The starting design was a nanobody of 115 residues, modelled against a barstar (barnase inhibitor) domain-containing protein from Oxalobacteraceae. All structures and binding effects here were computed, and it would take experiments to confirm them.

Target sequence: MKTYQLDCSQISLEDHFWQLYLETVRPDGAEYFGRNLSAFRDAVSGGGPGWPGECRITVVNTENLQRREEQFFSGFQRIARELAEYSGVSIVFE

Starting nanobody: QVQLQESGGGLVQPGGSLRLSCAASGSVSSIYFMGWYRQPPGKQREWVATINKIGYTNYADSVKGRFAISRDNAKNTVYLQMNDLKPEDTAVYYCNAGVGSEKSWGQGTQVTVSS

Computed backbone of the complex, before any changes:
Amino acid sequence: MKTYQLDCSQISLEDHFWQLYLETVRPDGAEYFGRNLSAFRDAVSGGGPGWPGECRITVVNTENLQRREEQFFSGFQRIARELAEYSGVSIVFE
Amino acid sequence: QVQLQESGGGLVQPGGSLRLSCAASGSVSSIYFMGWYRQPPGKQREWVATINKIGYTNYADSVKGRFAISRDNAKNTVYLQMNDLKPEDTAVYYCNAGVGSEKSWGQGTQVTVSS
């Protein structure tokens, strides 16, 4: 199973987070990925553009992102929990 | 180790309908989703629709309201019902499945919408 680490130490805005995701994971269909929570949920749950494959993603150093983009970060955490049961993508926060 | 076999393509007039089928075989219990992409003449392959293993469906904007994806779990087969077809729907349609870290692809079936 592939593993990825998203180090958010230099990430404070949502769009920068999506760029980190795309550069780290290099998912299928990256050029068509919508760079928002809805697009991410669709990609992971249903295999549209941006699907990372079966994997574990560890997200670290999120303090600035959480502070600056609170609604985005809360939404991302909720999607991670929702996907845990069926998607083959495990997202863990440290 | 998933094999996908499409069927149902053909020639149809604008406004007509077709139903595509994609039967999966092999390690089918490992499939996270199945769906359809299409490749129009001279263009890159583009996503059309997906259905995941808990039944959620999603569609590209260009086909919403006209296409419907469904699944027969007993047959490990997905269907794409295509209604109100337009010339711009002309493409080779590929079934795909998400298995492990990769997608599996079928061989494609030609859909041509022409007067």

Residues are numbered sequentially along each chain, without an antibody numbering scheme. The nanobody sat over the target's stretch from S45 to E54, which runs from a helix into a glycine-rich loop. In CDR1, F33 lay against the target's G46, G47 and W51, while Y32 hydrogen-bonded to E54 and rested on S87 and G88. In CDR2, T50, N52 and N58 formed hydrogen bonds with the target's G46, S45 and D42, respectively. In CDR3, G100 paired backbone to backbone with the target's E54, and K103 made a salt bridge with D28. From the framework, W47 touched the target's P49, and Q44 bonded to the target's own Y32.

Each step made a replacement in the nanobody and compared the result with the baseline, the best design up to that point.

The first step, K53F in CDR2, was disfavored by the calculation. The lysine had only grazed the target's Y86, and with phenylalanine the complex could not be placed reliably. An aromatic ring beside a tyrosine can look attractive, but this one may have been too rigid or too greasy for the edge of the interface. K53 stayed.

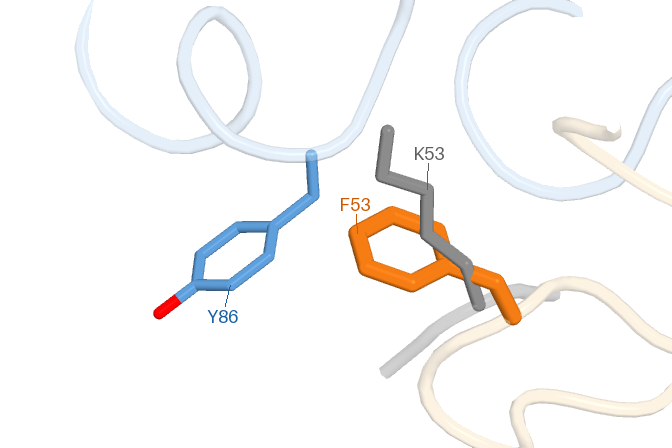
K53F is shown near the target's Y86, with the old side chain gray, the new one orange and target residues blue. Throughout, dashed lines are the polar contacts of just the one model drawn; the text goes by what most predictions agree on, which may be fewer bonds.

Step two, S101R in CDR3, scored above the baseline. Serine had made only glancing contact with the target's W51, G53 and E54. Arginine lay against K2 and E54 and hydrogen-bonded to Y4 and to the backbone of P52 and E54. Its long chain ends in a flat guanidinium group that donates hydrogen bonds in several directions, which probably suited this cluster of acceptors. R101 was carried forward.

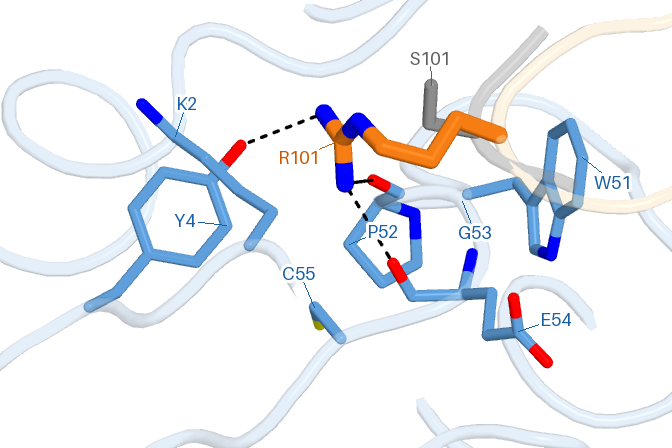
S101R is shown with the target's K2, Y4 and the stretch from W51 to C55.

In step three, Y32P in CDR1 was predicted to be very harmful. The nanobody's tyrosine had bonded to the target's E54 and lain against E54, S87 and G88, whereas the proline variant had no trustworthy pose. Proline offers neither a broad aromatic face nor a hydroxyl, and it restricts the backbone, so any of these could have mattered. The tyrosine was kept.

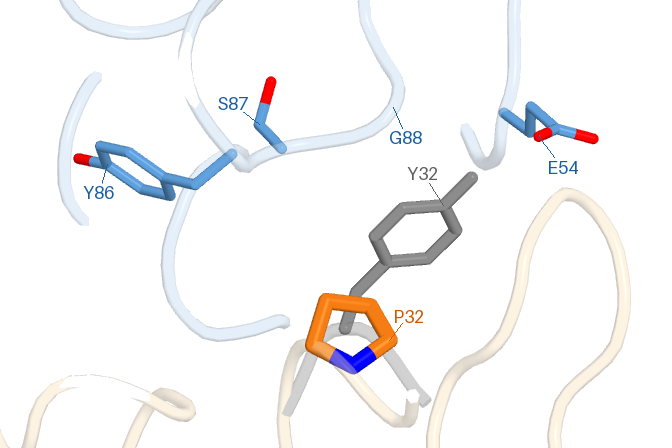
Y32P, laid onto the earlier design's pose, is shown beside the target's E54, Y86, S87 and G88.

For step four, N58S in CDR2, the calculation favored the variant. Serine hydrogen-bonded to the target's D42, as asparagine had. The difference appeared nearby, where the nanobody's framework W47 gained packing against D42, G48 and P49. A shorter polar side chain may have let the tryptophan settle closer to the target. S58 joined R101 in the baseline.

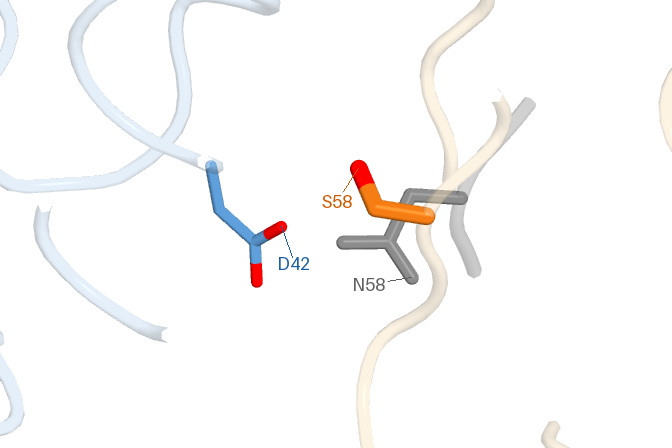
N58S is shown next to the target's D42.

Step five, R101F in CDR3, scored far below the baseline. Arginine had been bonded to the target's Y4 and the backbone of P52 and E54, and with phenylalanine no dependable binding mode emerged. The ring supplies bulk but no hydrogen-bond donor, a likely mismatch for these polar partners. R101 remained.

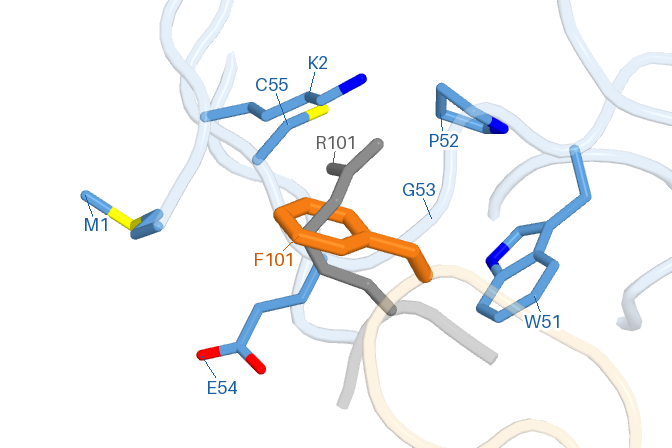
R101F is shown with the target's M1, K2 and residues W51 to C55.

At step six, G98M in CDR3 was strongly disfavored by the calculation. Glycine had just brushed the target's W51, and the methionine variant could not be positioned with confidence. A light contact need not mean there is a cavity to fill. There may have been no room for a side chain, or the loop may have needed glycine's backbone freedom. G98 was retained.

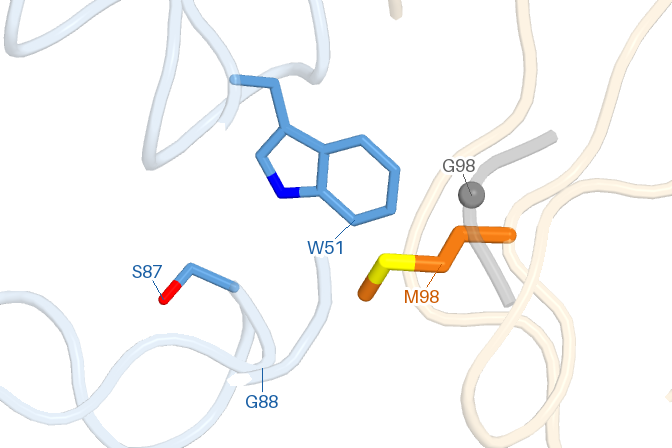
G98M is shown near the target's W51, S87 and G88.

Step seven, R101K in CDR3, was predicted to do considerable harm. Lysine kept the positive charge but only skimmed the target's K2, W51, G53 and E54, making none of arginine's hydrogen bonds. Charge alone was apparently insufficient, which pointed to the shape of the guanidinium group and its spread of donors. The baseline kept its arginine.

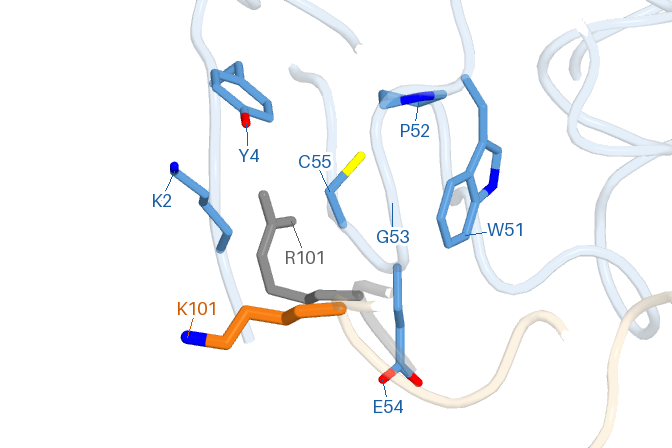
R101K is shown among the target's K2, Y4 and residues W51 to C55.

Step eight, R101S, restored the original CDR3 residue and scored below the baseline. Arginine's bonds and packing gave way to faint contact with the target's W51, G53 and E54, mirroring step two, now with S58 present. The drop was smaller than with lysine or phenylalanine, perhaps because a small side chain is easier to accommodate than a large one without suitable partners. R101 stayed.

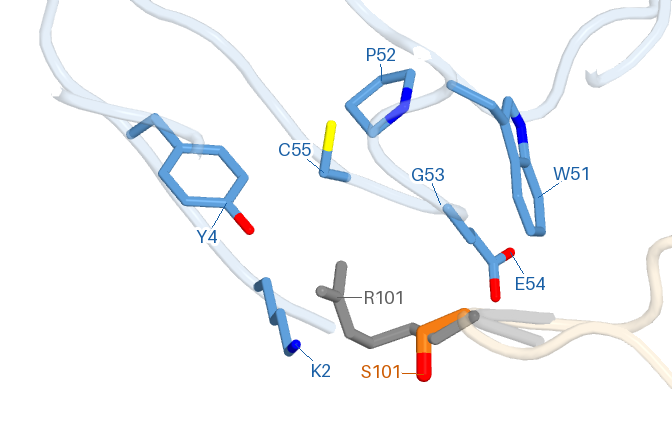
R101S is shown against the target's K2, Y4 and the segment from W51 to C55.

Step nine brought back Y32P in CDR1, and the calculation heavily disfavored it. In this baseline the nanobody's tyrosine bonded to the target's E54 and rested on S87 and G88, and proline again left the pose uncertain. Adding S58 had not made the replacement tolerable, so Y32 was kept.

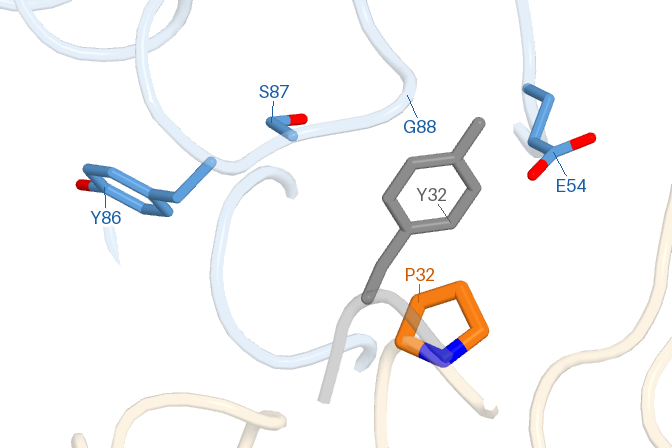
Y32P is shown with the target's E54, Y86, S87 and G88.

In step ten, R101M in CDR3 scored far below the baseline. Methionine still lay against the target's K2, but it lost the packing on E54 and the hydrogen bonds to Y4, P52 and E54. It has much of arginine's length and flexibility without the polar tip, so reach alone did not seem to be enough. R101 remained in place.

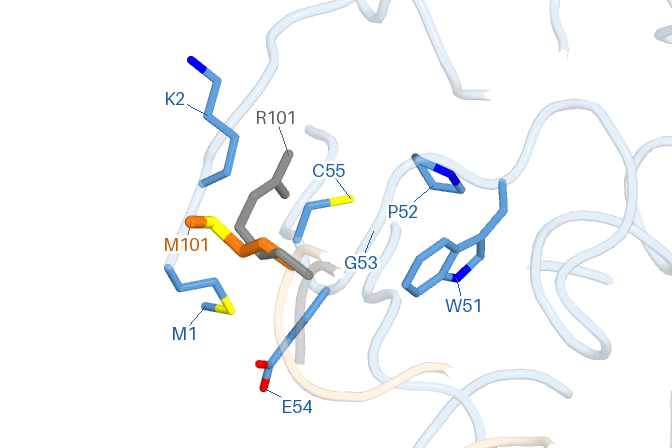
R101M is shown beside the target's M1, K2 and residues W51 to C55.

Step eleven, G98R in CDR3, was predicted to be highly harmful. Glycine's slight touch on the target's W51 gave way to a complex with no reliable pose. A charged side chain had now fared as poorly as a hydrophobic one, consistent with a limit on space or backbone shape, although small side chains went untested. The glycine stayed.

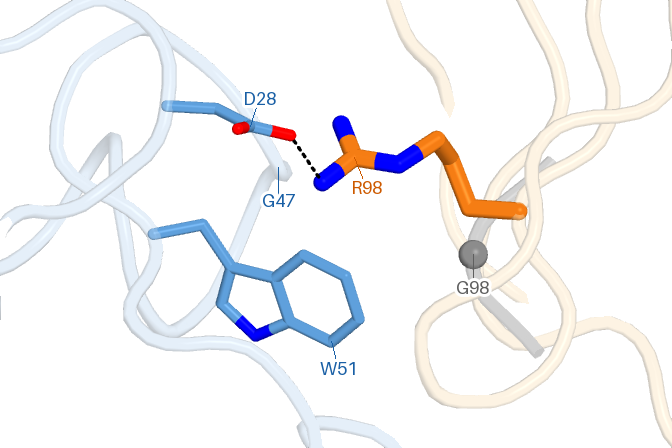
G98R is shown near the target's D28, G47 and W51.

With step twelve, F33L in CDR1, the design scored far below the baseline. Phenylalanine had covered the target's G46, G47 and W51, while the leucine variant yielded no convincing placement. Glycines leave the backbone exposed, a surface that a flat ring covers well. Leucine is also hydrophobic, but smaller and branched, and probably could not make the same fit. F33 was retained.

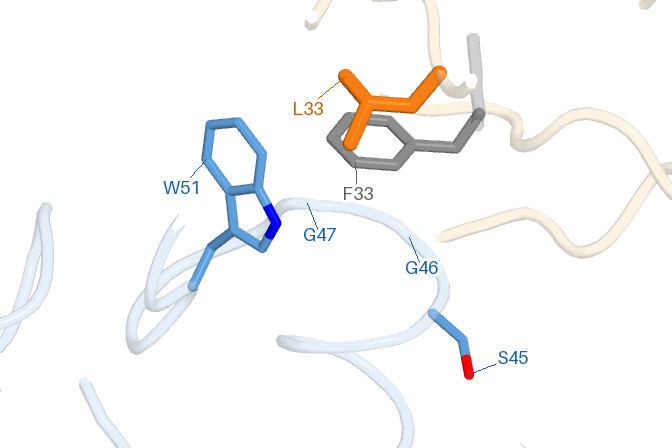
F33L is shown with the target's S45, G46, G47 and W51.

At step thirteen, R101Y in CDR3 was sharply disfavored by the calculation. Tyrosine lay against the target's K2 and bonded to its backbone, but abandoned arginine's links to Y4, P52 and E54. Elsewhere in the nanobody, framework Y37 lost its hydrogen bond to the target's G47 backbone, and K103 traded packing on G47 for packing on D28. The hydroxyl apparently could not stand in for the guanidinium group, and the disturbance spread along the interface. R101 stayed.

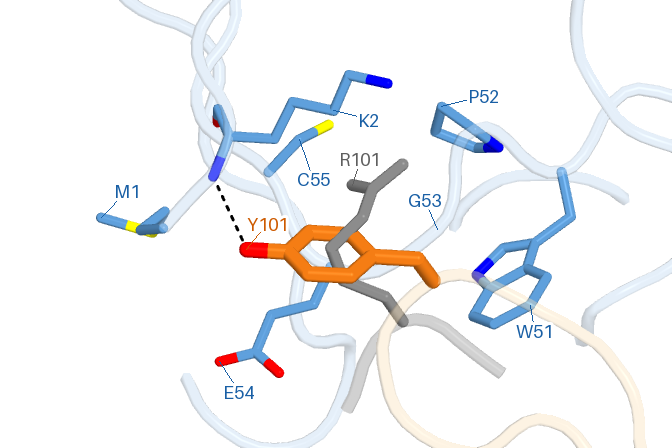
R101Y is shown alongside the target's M1, K2 and residues W51 to C55.

Step fourteen, T50A in CDR2, was predicted to be very helpful. Threonine had both touched the target's G46 and hydrogen-bonded to its backbone. Alanine kept the packing and gave up the bond, but the nanobody's W47 now bonded to that same backbone. Trimming the side chain plausibly let the tryptophan take over, so the target's backbone still had a partner. A50 entered the baseline.

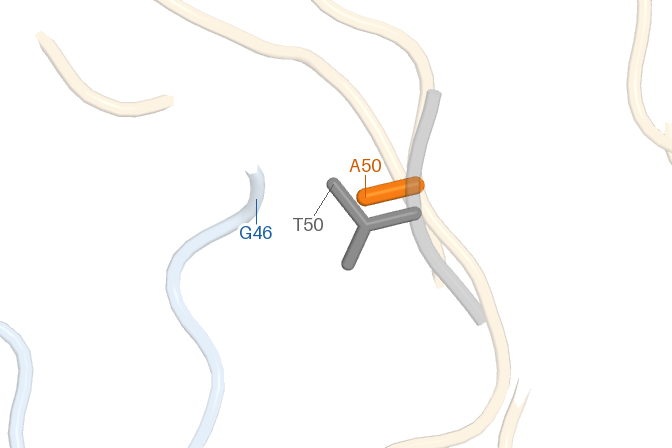
T50A is shown next to the target's G46.

In step fifteen, I54V in CDR2 was predicted to be harmless, scoring about level with the baseline. Both side chains rested on the target's Y86. Valine is the same kind of branched hydrophobic residue with one carbon fewer, and that carbon seemed to contribute little. With no gain, I54 was kept.

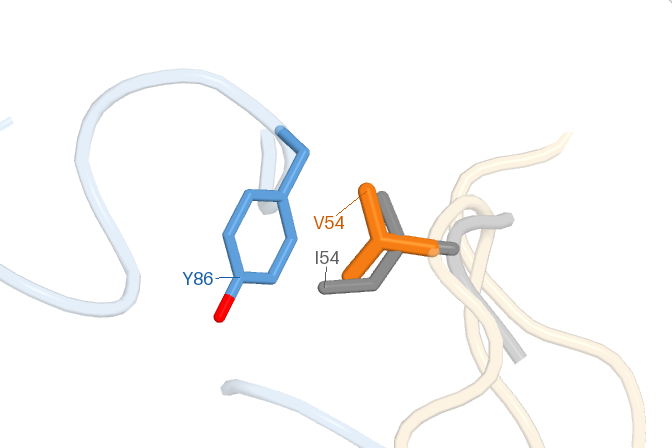
I54V is shown against the target's Y86.

Step sixteen, Y32Q in CDR1, scored below the baseline. The nanobody's tyrosine had bonded to the target's E54 and packed against E54, S87 and G88, whereas glutamine only brushed W51, E54 and G88. The loss was milder than with proline. Together, the variants suggested that the ring and its hydroxyl mattered, and that proline's backbone constraint added a further cost. Y32 remained.

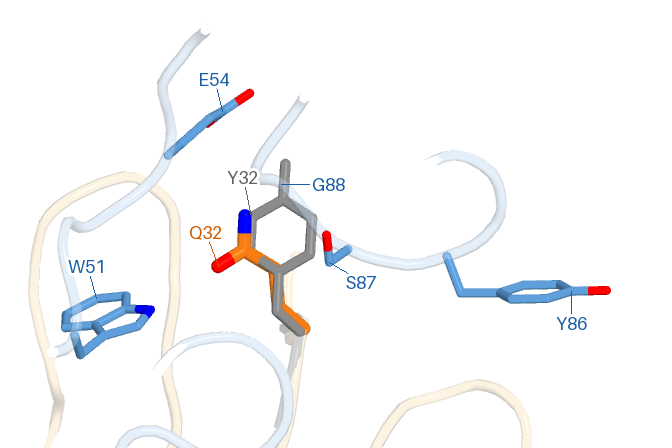
Y32Q is shown with the target's W51, E54, Y86, S87 and G88.

The best design overall was therefore A50, S58 and R101 on the original nanobody, or T50A+N58S+S101R. It scored far above the start, and its interface was predicted with confidence.

Final nanobody: QVQLQESGGGLVQPGGSLRLSCAASGSVSSIYFMGWYRQPPGKQREWVAAINKIGYTSYADSVKGRFAISRDNAKNTVYLQMNDLKPEDTAVYYCNAGVGREKSWGQGTQVTVSS

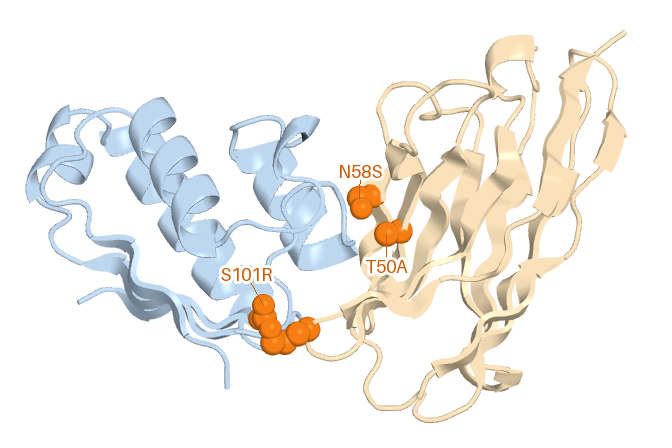
The whole final complex is shown with the target pale blue, the nanobody pale orange and the side chains that differ from the start as orange spheres.

For this target, the predictions favored a close fit to exposed backbone. The nanobody needed flat aromatic side chains in CDR1, with F33 over the target's G46, G47 and W51, and Y32 reaching E54, S87 and G88. At position 101 they favored arginine, bonding to the target's Y4 and the backbone of P52 and E54, over every alternative tried. The nanobody's G100 backbone bond to E54, K103 salt bridge to D28 and Y37 bond to G47 also supported the final model, though these positions were never varied.

In CDR2 the predictions favored small residues, alanine at 50 and serine at 58, probably because they gave framework W47 access to the target's D42 and G46 to P49. The bond from S58 to D42 was absent from the final model, so its size may have mattered more than its hydroxyl. Isoleucine or valine served at 54, against the target's Y86. The changes to avoid, by these calculations, were bulky side chains in place of G98, phenylalanine at 53, loss of either CDR1 ring, and substitutes for R101 that matched only its charge, length or bulk.